Mutating an antibody Fv against a stress-response A/B barrel protein

A helical glutamate, hydrogen-bonded to the backbone of an antibody loop, marked the binding site on the stress-response A/B barrel domain-containing protein of Microbacterium. All structures and binding effects described here were predicted by computer, not measured at the bench.

Target sequence: MIRHIVMFQLASSDPAEKDAQVARAKTELEALVGVVPGLRSMEVTRNGAYEGANMDFMLVADFDDLAALEAYQVHPEHEKVAAYIGTIRSGRAAIDFEV

Starting Fv: VH: QITLKESGPTLVKPTQTLTLTCTVSGFSLTSYRVNWIRQPPGKALEWLGVILLAGYAGYNAAFMSRLTITKDNSKNQVVLTMNNMDPVDTATYYCARIDLRLDGKKFDYWGQGTLVTVSS VL: DIQMTQSPSSLSASVGDRVTITCKASQDINIYLAWYQQKPGKAPKLLIYDASTRFTGVPDRFSGSGYGTDFTFTISSLQPEDIATYFCQQAIHYPATFGQGTKLEIK

A model of the two together, with the target as the first chain:
């Protein structure tokens, strides 16, 4: 099983706007479970400390294997969410590992 | 030195299968995505698909039923197969790479291109 | 799919002129826009990515700007070697989509 962790920094400096953006990202990312084959779980978490110093939110997703993770990266429903997130983020970092 | 080179040029008859090989040098197929893009004469570029780092392929929906992209990391080769060729598929075909360390899906290095002509 | 609309389709200018080309996306693409130069019979070359960042080795006379849906590419002082077709590409998601190009000629 592959665990996929991505952290995002948002371009906005308005806390209310950031919260709304993360709420939408959470709704749309977590809705991919049951739509994207081989995606077992998705959890989106808003940063809770060191605002301005830390990244703004993260996702933790589990996939059946590396092939499932790659299928996700080109899946049309994922691409719609990725396009939205692409319009709001200013930074991204990721790790992928076996569990 | 980073290079990509498409096989060819190629003449195919309508309904035949096209096979193109992109040979790469100066980078690893385990670290960079390679894409296929074509340009019909006098027209805009059309993205065909991508081969991802672990070998999964993504395709443009318009070509998906006819298109297969594979790779062999040890041979530095990415292979495009397109079935049921038609005269409208006449174009210059390019392979191009994306650097995953850079954000976004921009194509930093391109092959020279290969002309594929589809005619009787 | 995100449509990329480029204008003008062709442009004629003199050496030393300032040249401006525009590109419009059918939806918000943030800064994820690339500009390419394609000389006749040659592969495209990346000039600008992320709307305004010059790729390695690209001369300072080439620049880009824009955000969201409206983008501009500028050659500050046109040189004879700049005869080419220029096109934009949205880089935000698959499928990658390209503008139809602007053919630049020297008077």
């Amino acid at each position: 099983m592959i665990r996929h962790i991505v952290m995002f920094q948002l371009a906005s400096s308005d806390p209310a706007e950031k919260d709304a953006q993360v709420a939408r990202a959470k709704t749309e990312l977590e809705a991919l479970v049951g739509v994207v084959p081989g995606l077992r779980s998705m959890e989106v978490t808003r940063n809770g400390a060191y605002e301005g110093a830390n990244m703004d939110f993260m996702l933790v997703a589990d996939f059946d294997d590396l092939a499932a993770l790659e299928a996700y990266q080109v899946h049309p429903e994922h691409e719609k969410v990725a396009a939205y997130i692409g319009t709001i983020r200013s930074g991204r970092a990721a790790i992928d590992f076996e569990v | 030195q980073i290079t990509l080179k498409e096989s060819g040029p190629t003449l195919v008859k309508p309904t035949q299968t096209l096979t193109l090989t992109c040979t790469v040098s100066g980078f690893s197929l385990t670290s960079y995505r390679v894409n296929w893009i074509r340009q019909p004469p006098g027209k805009a570029l059309e993205w065909l698909g991508v081969i991802l780092l672990a070998g999964y392929a993504g395709y443009n929906a318009a070509f998906m039923s006819r298109l297969t992209i594979t790779k062999d990391n040890s041979k530095n080769q990415v292979v495009l197969t397109m079935n049921n060729m038609d005269p409208v598929d006449t174009a210059t075909y390019y392979c191009a790479r994306i650097d995953l360390r850079l954000d976004g899906k921009k194509f930093d290095y391109w092959g020279q291109g290969t002309l594929v002509t589809v005619s009787s | 799919d995100i449509q990329m609309t480029q204008s003008p389709s062709s442009l004629s200018a003199s050496v030393g002129d300032r040249v401006t080309i525009t590109c419009k996306a059918s939806q918000d693409i943030n800064i994820y826009l690339a500009w390419y130069q394609q000389k006749p019979g040659k592969a495209p070359k990346l000039l600008i990515y992320d709307a305004s960042t010059r790729f390695t080795g690209v001369p300072d006379r080439f620049s880009g700007s824009g955000y969201g849906t409206d983008f501009t590419f500028t050659i500050s002082s046109l040189q004879p070697e700049d005869i080419a077709t220029y096109f934009c590409q949205q880089a935000i998601h698959y499928p990658a989509t390209f503008g139809q190009g602007t053919k630049l000629e020297i008077k």

Numbering runs sequentially along each chain rather than by an antibody scheme. Antibody residues are labelled heavy-chain or light-chain; all others belong to the target.

At the start, CDR-H2 cradled that glutamate, Glu70, while CDR-H3 reached Arg89 and the light-chain loops lay along the surface from Val74 to Thr87. Each variant was compared with the baseline, the best design up to that point.

Variant 1. The model indicated that heavy-chain D103Q with light-chain N30Y strengthened the interface. The glutamine gave up the aspartate's salt bridge to Arg89 and rested on Gly86. The tyrosine traded hydrogen bonds to the Gly86 and Thr87 backbone for packing across Ala83 and Thr87, small residues that leave room for a ring. Elsewhere, heavy-chain Lys105 gained a salt bridge to Glu79, and light-chain Tyr32 shifted from Gly86 to Ala83. Neither mutation could be credited alone, and both entered the baseline.

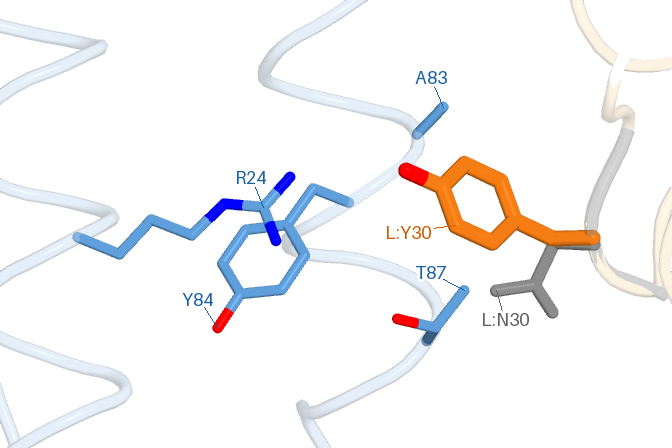
Light-chain N30Y near Arg24, Ala83, Tyr84 and Thr87, with the old binder laid onto the new pose, the old side chain gray, the new orange and target residues blue. Here and below, any dashes link polar atoms that lie close in one sampled model; the description keeps to bonds found in a majority of the models.

Variant 2. Heavy-chain R33Q and Y56R were examined with light-chain Y32D. Predicted binding was greatly diminished. The glutamine lost the original arginine's hydrogen bond to Gln73, and the new arginine only grazed the helix where tyrosine had covered Glu70, Ala71 and Val74. The aspartate still touched Ala83 but no longer bonded to its backbone.

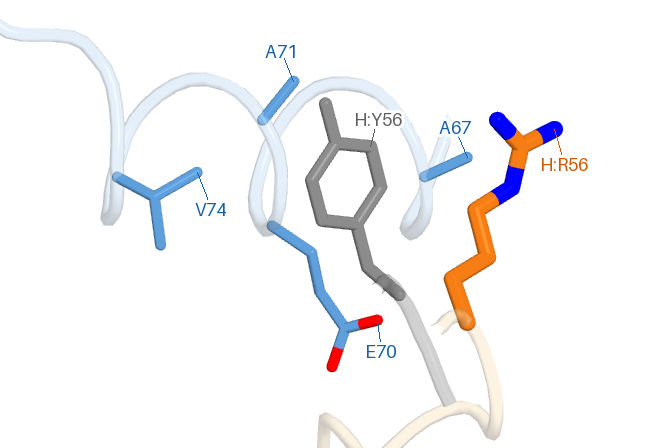
Heavy-chain Y56R beside Ala67, Glu70, Ala71 and Val74.

Variant 3. The heavy-chain Y56F variant was predicted to be a weaker binder than the baseline. Phenylalanine kept the backbone hydrogen bond to Glu70 and the same packing partners. The missing hydroxyl apparently mattered, although the contacts did not show why.

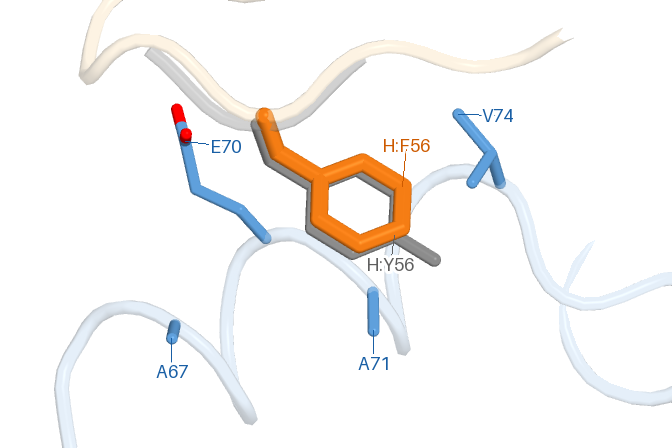
Heavy-chain Y56F with Ala67, Glu70, Ala71 and Val74.

Variant 4. With heavy-chain L53W and light-chain Y94T, the modelled Fv gripped the target less well. Tryptophan added packing on Leu66, and threonine hydrogen-bonded to Glu79, but the tyrosine's contact with Val74 and its backbone bond to Glu79 disappeared. Uncovering the hydrophobic valine may have outweighed the gains.

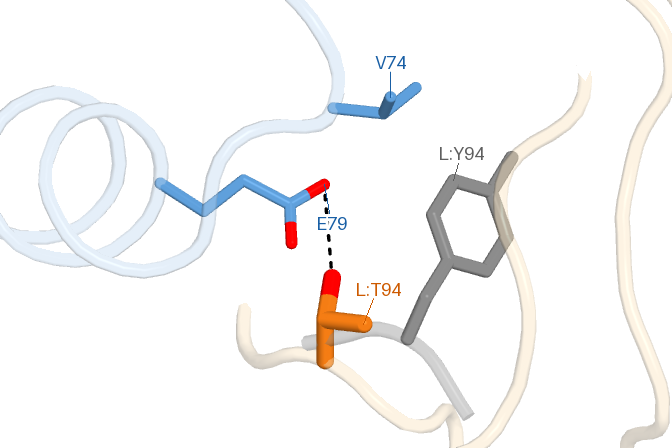
Light-chain Y94T near Val74 and Glu79.

Variant 5. According to the model, heavy-chain A54R severely weakened the interface. Arginine retained the alanine's contacts with Leu66 and Glu70, and the only loss was light-chain Tyr30 leaving Ala83. So small a change did not readily explain so large a penalty.

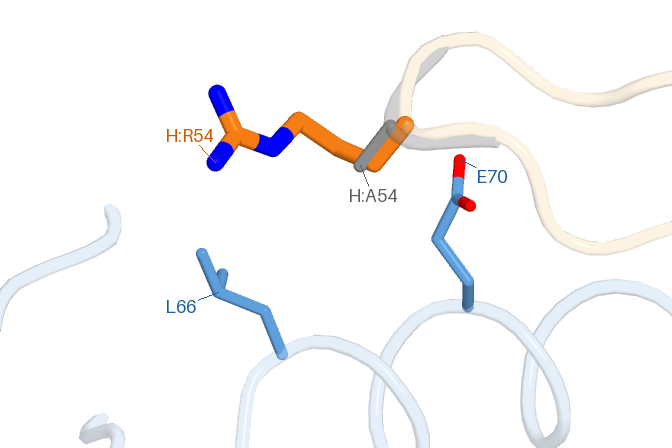
Heavy-chain A54R beside Leu66 and Glu70.

Variant 6. Heavy-chain L53P, A54V and G58A were examined together. Computed binding was enhanced, and all three joined the baseline. Proline, which has no amide hydrogen, lost the leucine's backbone bond to Glu70. Valine kept the contacts with Leu66 and Glu70, the new alanine brushed Val74, and heavy-chain Gln103 gained a hydrogen bond to Arg89. Each mutation restricts backbone freedom, so a stiffer loop may have repaid the lost bond.

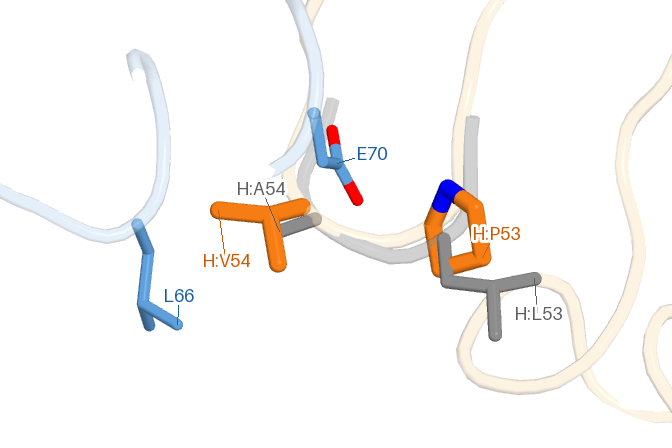
Heavy-chain A54V and L53P near Leu66 and Glu70.

Variant 7. The heavy-chain Y56L variant was computed to be a much weaker binder than the baseline. Leucine held on to Glu70 and Ala71 but no longer reached Val74, suggesting that hydrophobicity could not replace the span of the tyrosine.

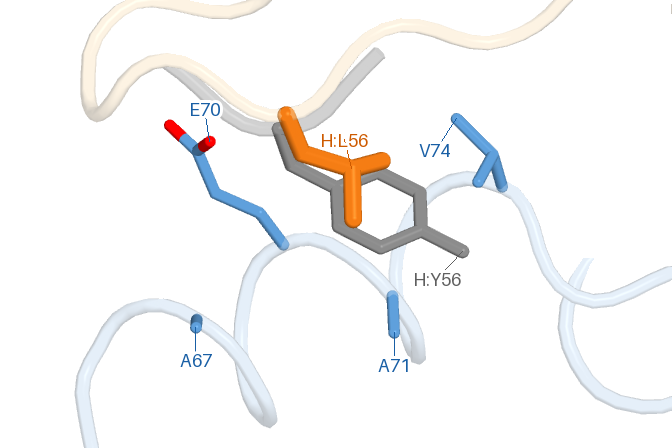
Heavy-chain Y56L with Ala67, Glu70, Ala71 and Val74.

Variant 8. With heavy-chain P53L and light-chain H93L, the predicted grip was far worse. Reverting the proline restored the backbone bond to Glu70, but the light-chain leucine touched only Glu79, where histidine had also met Lys80. Heavy-chain Gln103 lost its bond to Arg89. A looser CDR-H2 could have contributed, though the two mutations were not separated.

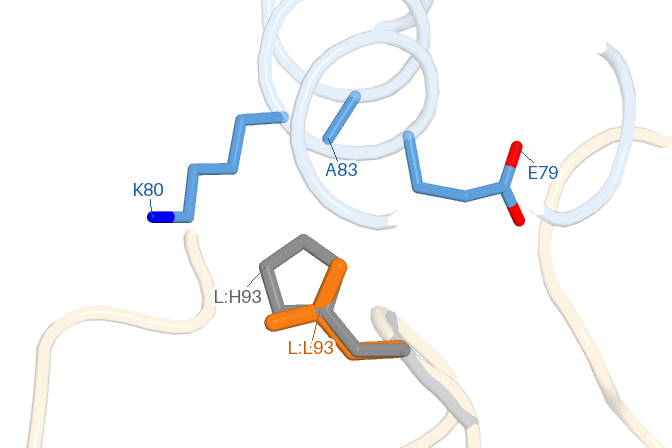
Light-chain H93L near Glu79, Lys80 and Ala83.

Variant 9. The model indicated that heavy-chain L52W greatly weakened the interface. Leucine had nestled against Glu70, Gln73 and Val74, whereas the tryptophan variant could not be placed reliably. The indole was plausibly too bulky for that space.

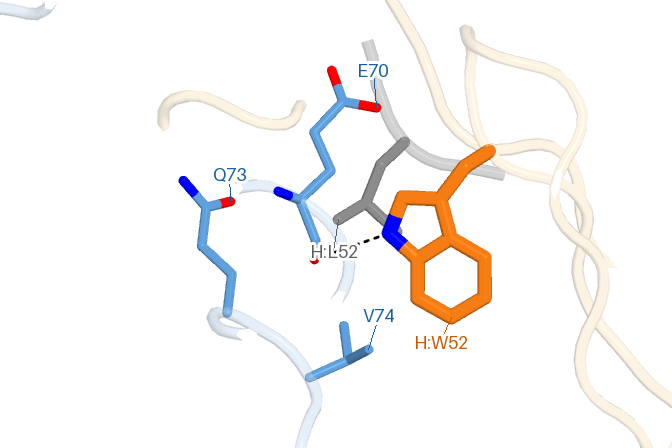
Heavy-chain L52W with Glu70, Gln73 and Val74.

Variant 10. Here light-chain I31F was examined. It enhanced predicted binding and was carried into the baseline. Isoleucine had made no lasting contact, while phenylalanine lay against Thr87. Its longer, flat side chain probably extended the nonpolar cover provided by neighbouring light-chain Tyr30.

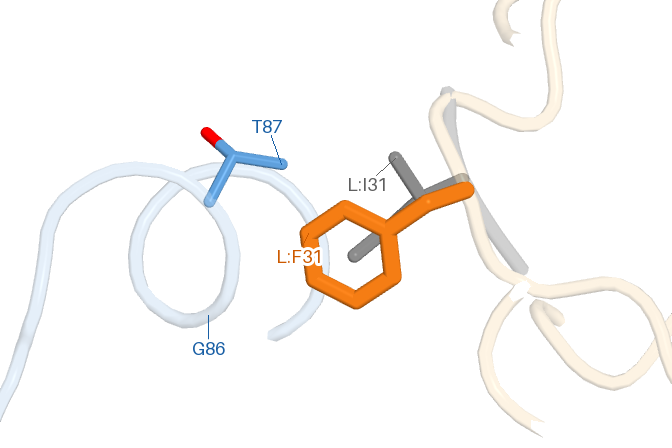
Light-chain I31F beside Gly86 and Thr87.

Variant 11. The heavy-chain Q103L variant was essentially no different from the baseline in predicted binding, and was not kept. Leucine preserved the Gly86 contact and added packing against Arg89, suggesting that the position did not require a polar side chain.

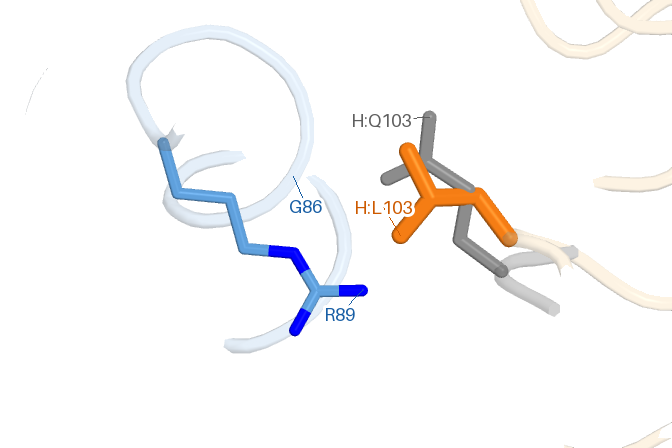
Heavy-chain Q103L near Gly86 and Arg89.

Variant 12. With heavy-chain R33Y and light-chain H93I, the modelled Fv gripped about as well as before, and the baseline stood. Tyrosine only skimmed Gln73, to which arginine had hydrogen-bonded, and isoleucine kept Glu79 but not Lys80. Neither lost contact appeared essential.

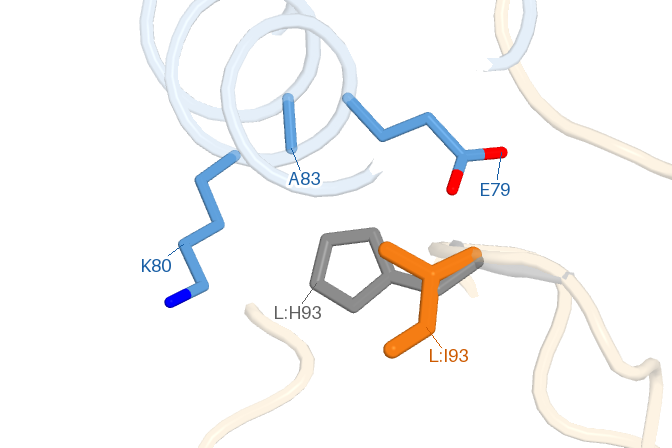
Light-chain H93I with Glu79, Lys80 and Ala83.

Variant 13. In the model, heavy-chain I98T with light-chain H93I left the interface about as strong, and neither was adopted. The heavy-chain position made no persistent contact before or after. The light-chain isoleucine lost Lys80 and scarcely met Glu79, and light-chain Tyr94 lost its backbone bond to Glu79, so this patch seemed to tolerate some loosening.

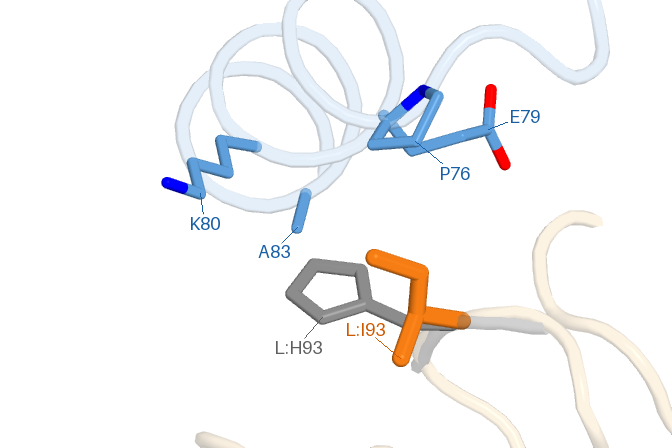
Light-chain H93I near Pro76, Glu79, Lys80 and Ala83.

Variant 14. Light-chain Y32W and I92L were examined as a pair. They diminished predicted binding. Both positions kept their contacts with Ala83, tryptophan added Gly86, and heavy-chain Gln103 bonded to the Ala82 backbone. These contacts left the decline unexplained, a reminder that touching more of the target need not mean fitting it better.

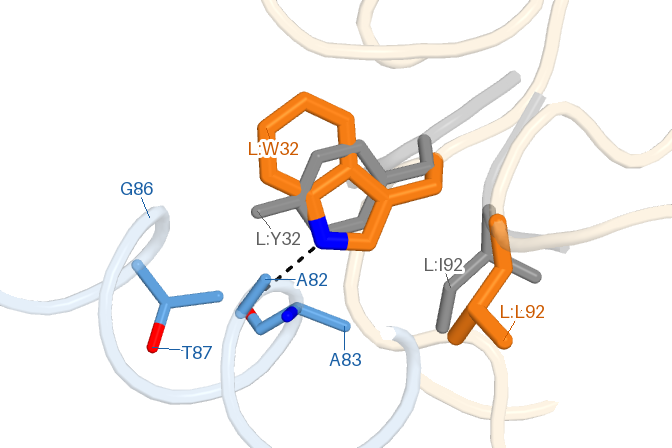
Light-chain Y32W and I92L beside Ala82, Ala83, Gly86 and Thr87.

Variant 15. The variant combining heavy-chain R33N and A58Y with light-chain Y94N was predicted to bind far more weakly than the baseline. The heavy-chain asparagine lost Gln73, and the light-chain asparagine gained a hydrogen bond to Glu79 but left Val74. The new tyrosine packed on Val74 instead, perhaps a poor substitute for the ring that had been removed.

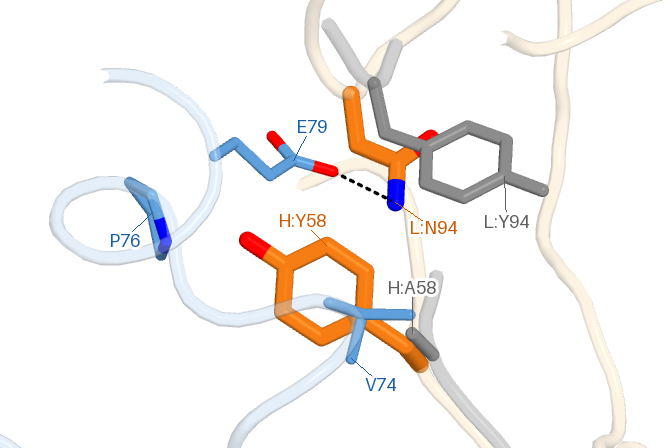
Light-chain Y94N and heavy-chain A58Y near Val74, Pro76 and Glu79.

Variant 16. With heavy-chain V54A and Q103D, the computed grip was about the same, and the baseline was retained. Alanine made the valine's contacts, and aspartate recovered the salt bridge to Arg89 in place of packing on Gly86. Both were reversions, hinting that the gains of variants 1 and 6 owed more to their other mutations.

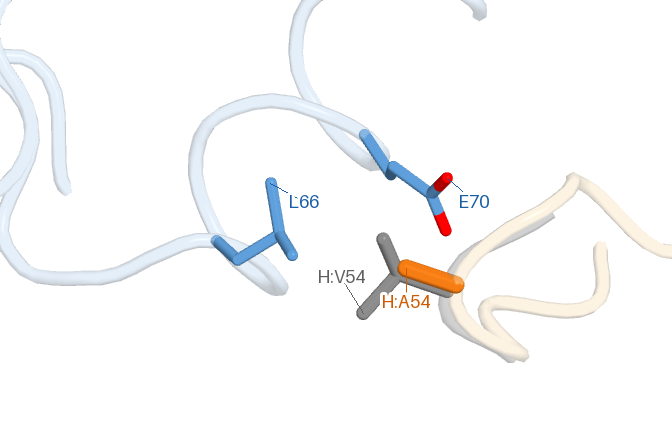
Heavy-chain V54A beside Leu66 and Glu70.

Variant 17. The model suggested that heavy-chain V54H left the interface intact, with no gain to carry forward. Histidine, like valine, lay against Leu66 and Glu70 and bonded to Glu70 through its backbone. Since a ring was accommodated, arginine's earlier penalty may have reflected its length or charge, although it was tested in a different loop sequence.

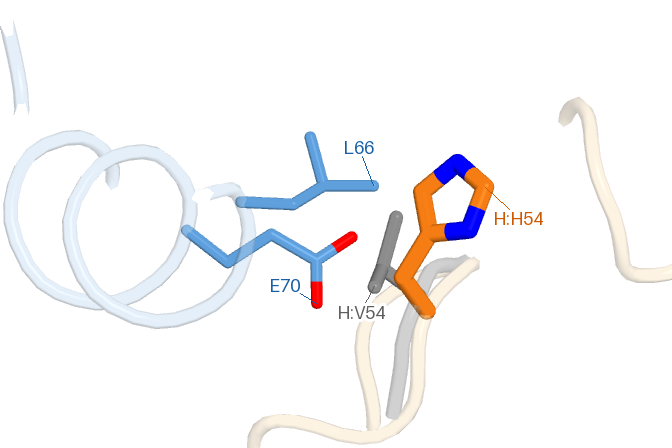
Heavy-chain V54H with Leu66 and Glu70.

Variant 18. Here heavy-chain Y56R was examined alone. Predicted binding was diminished. Arginine kept the Glu70 and Ala71 contacts but, like leucine, missed Val74, and light-chain Tyr94 lost its backbone bond to Glu79. A positive charge near Glu70 apparently did not compensate for the tyrosine.

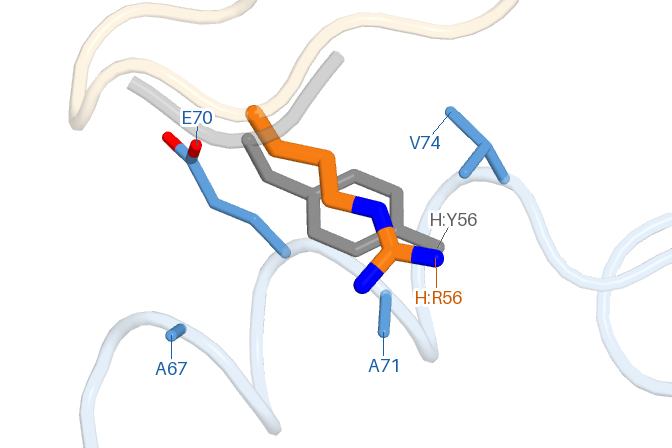
Heavy-chain Y56R near Ala67, Glu70, Ala71 and Val74.

The best design was variant 10, which carried heavy-chain L53P, A54V, G58A and D103Q with light-chain N30Y and I31F. Its interface was modelled with confidence, and it was predicted to bind far better than the starting Fv.

Final Fv: VH: QITLKESGPTLVKPTQTLTLTCTVSGFSLTSYRVNWIRQPPGKALEWLGVILPVGYAAYNAAFMSRLTITKDNSKNQVVLTMNNMDPVDTATYYCARIDLRLQGKKFDYWGQGTLVTVSS VL: DIQMTQSPSSLSASVGDRVTITCKASQDIYFYLAWYQQKPGKAPKLLIYDASTRFTGVPDRFSGSGYGTDFTFTISSLQPEDIATYFCQQAIHYPATFGQGTKLEIK

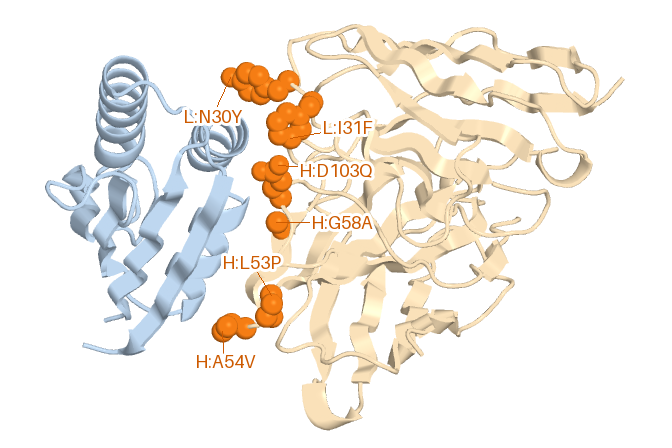
The whole final complex, with the target pale blue, the binder pale orange and side chains that differ from the start as orange spheres.

Around Glu70 and Val74, the predictions favored backbone hydrogen bonds from heavy-chain residues 54 to 56, flanked by heavy-chain Leu52 and light-chain Tyr94. Heavy-chain Tyr56 outperformed phenylalanine, leucine and arginine, and the preferred loop also held heavy-chain Pro53 and Ala58. Over Ala83 and Thr87, they favored the aromatic rings of light-chain Tyr30, Phe31 and Tyr32 beside light-chain Ile92, with heavy-chain Lys105 pairing with Glu79. Heavy-chain position 103 accepted glutamine, leucine or aspartate, and heavy-chain position 54 accepted alanine, valine or histidine.

The predictions argued against tryptophan at heavy-chain position 52 and arginine at heavy-chain position 54. Less certainly, because these mutations came in combinations, they disfavored small polar replacements for light-chain Tyr94, light-chain Y32W with I92L, and heavy-chain P53L with light-chain H93L.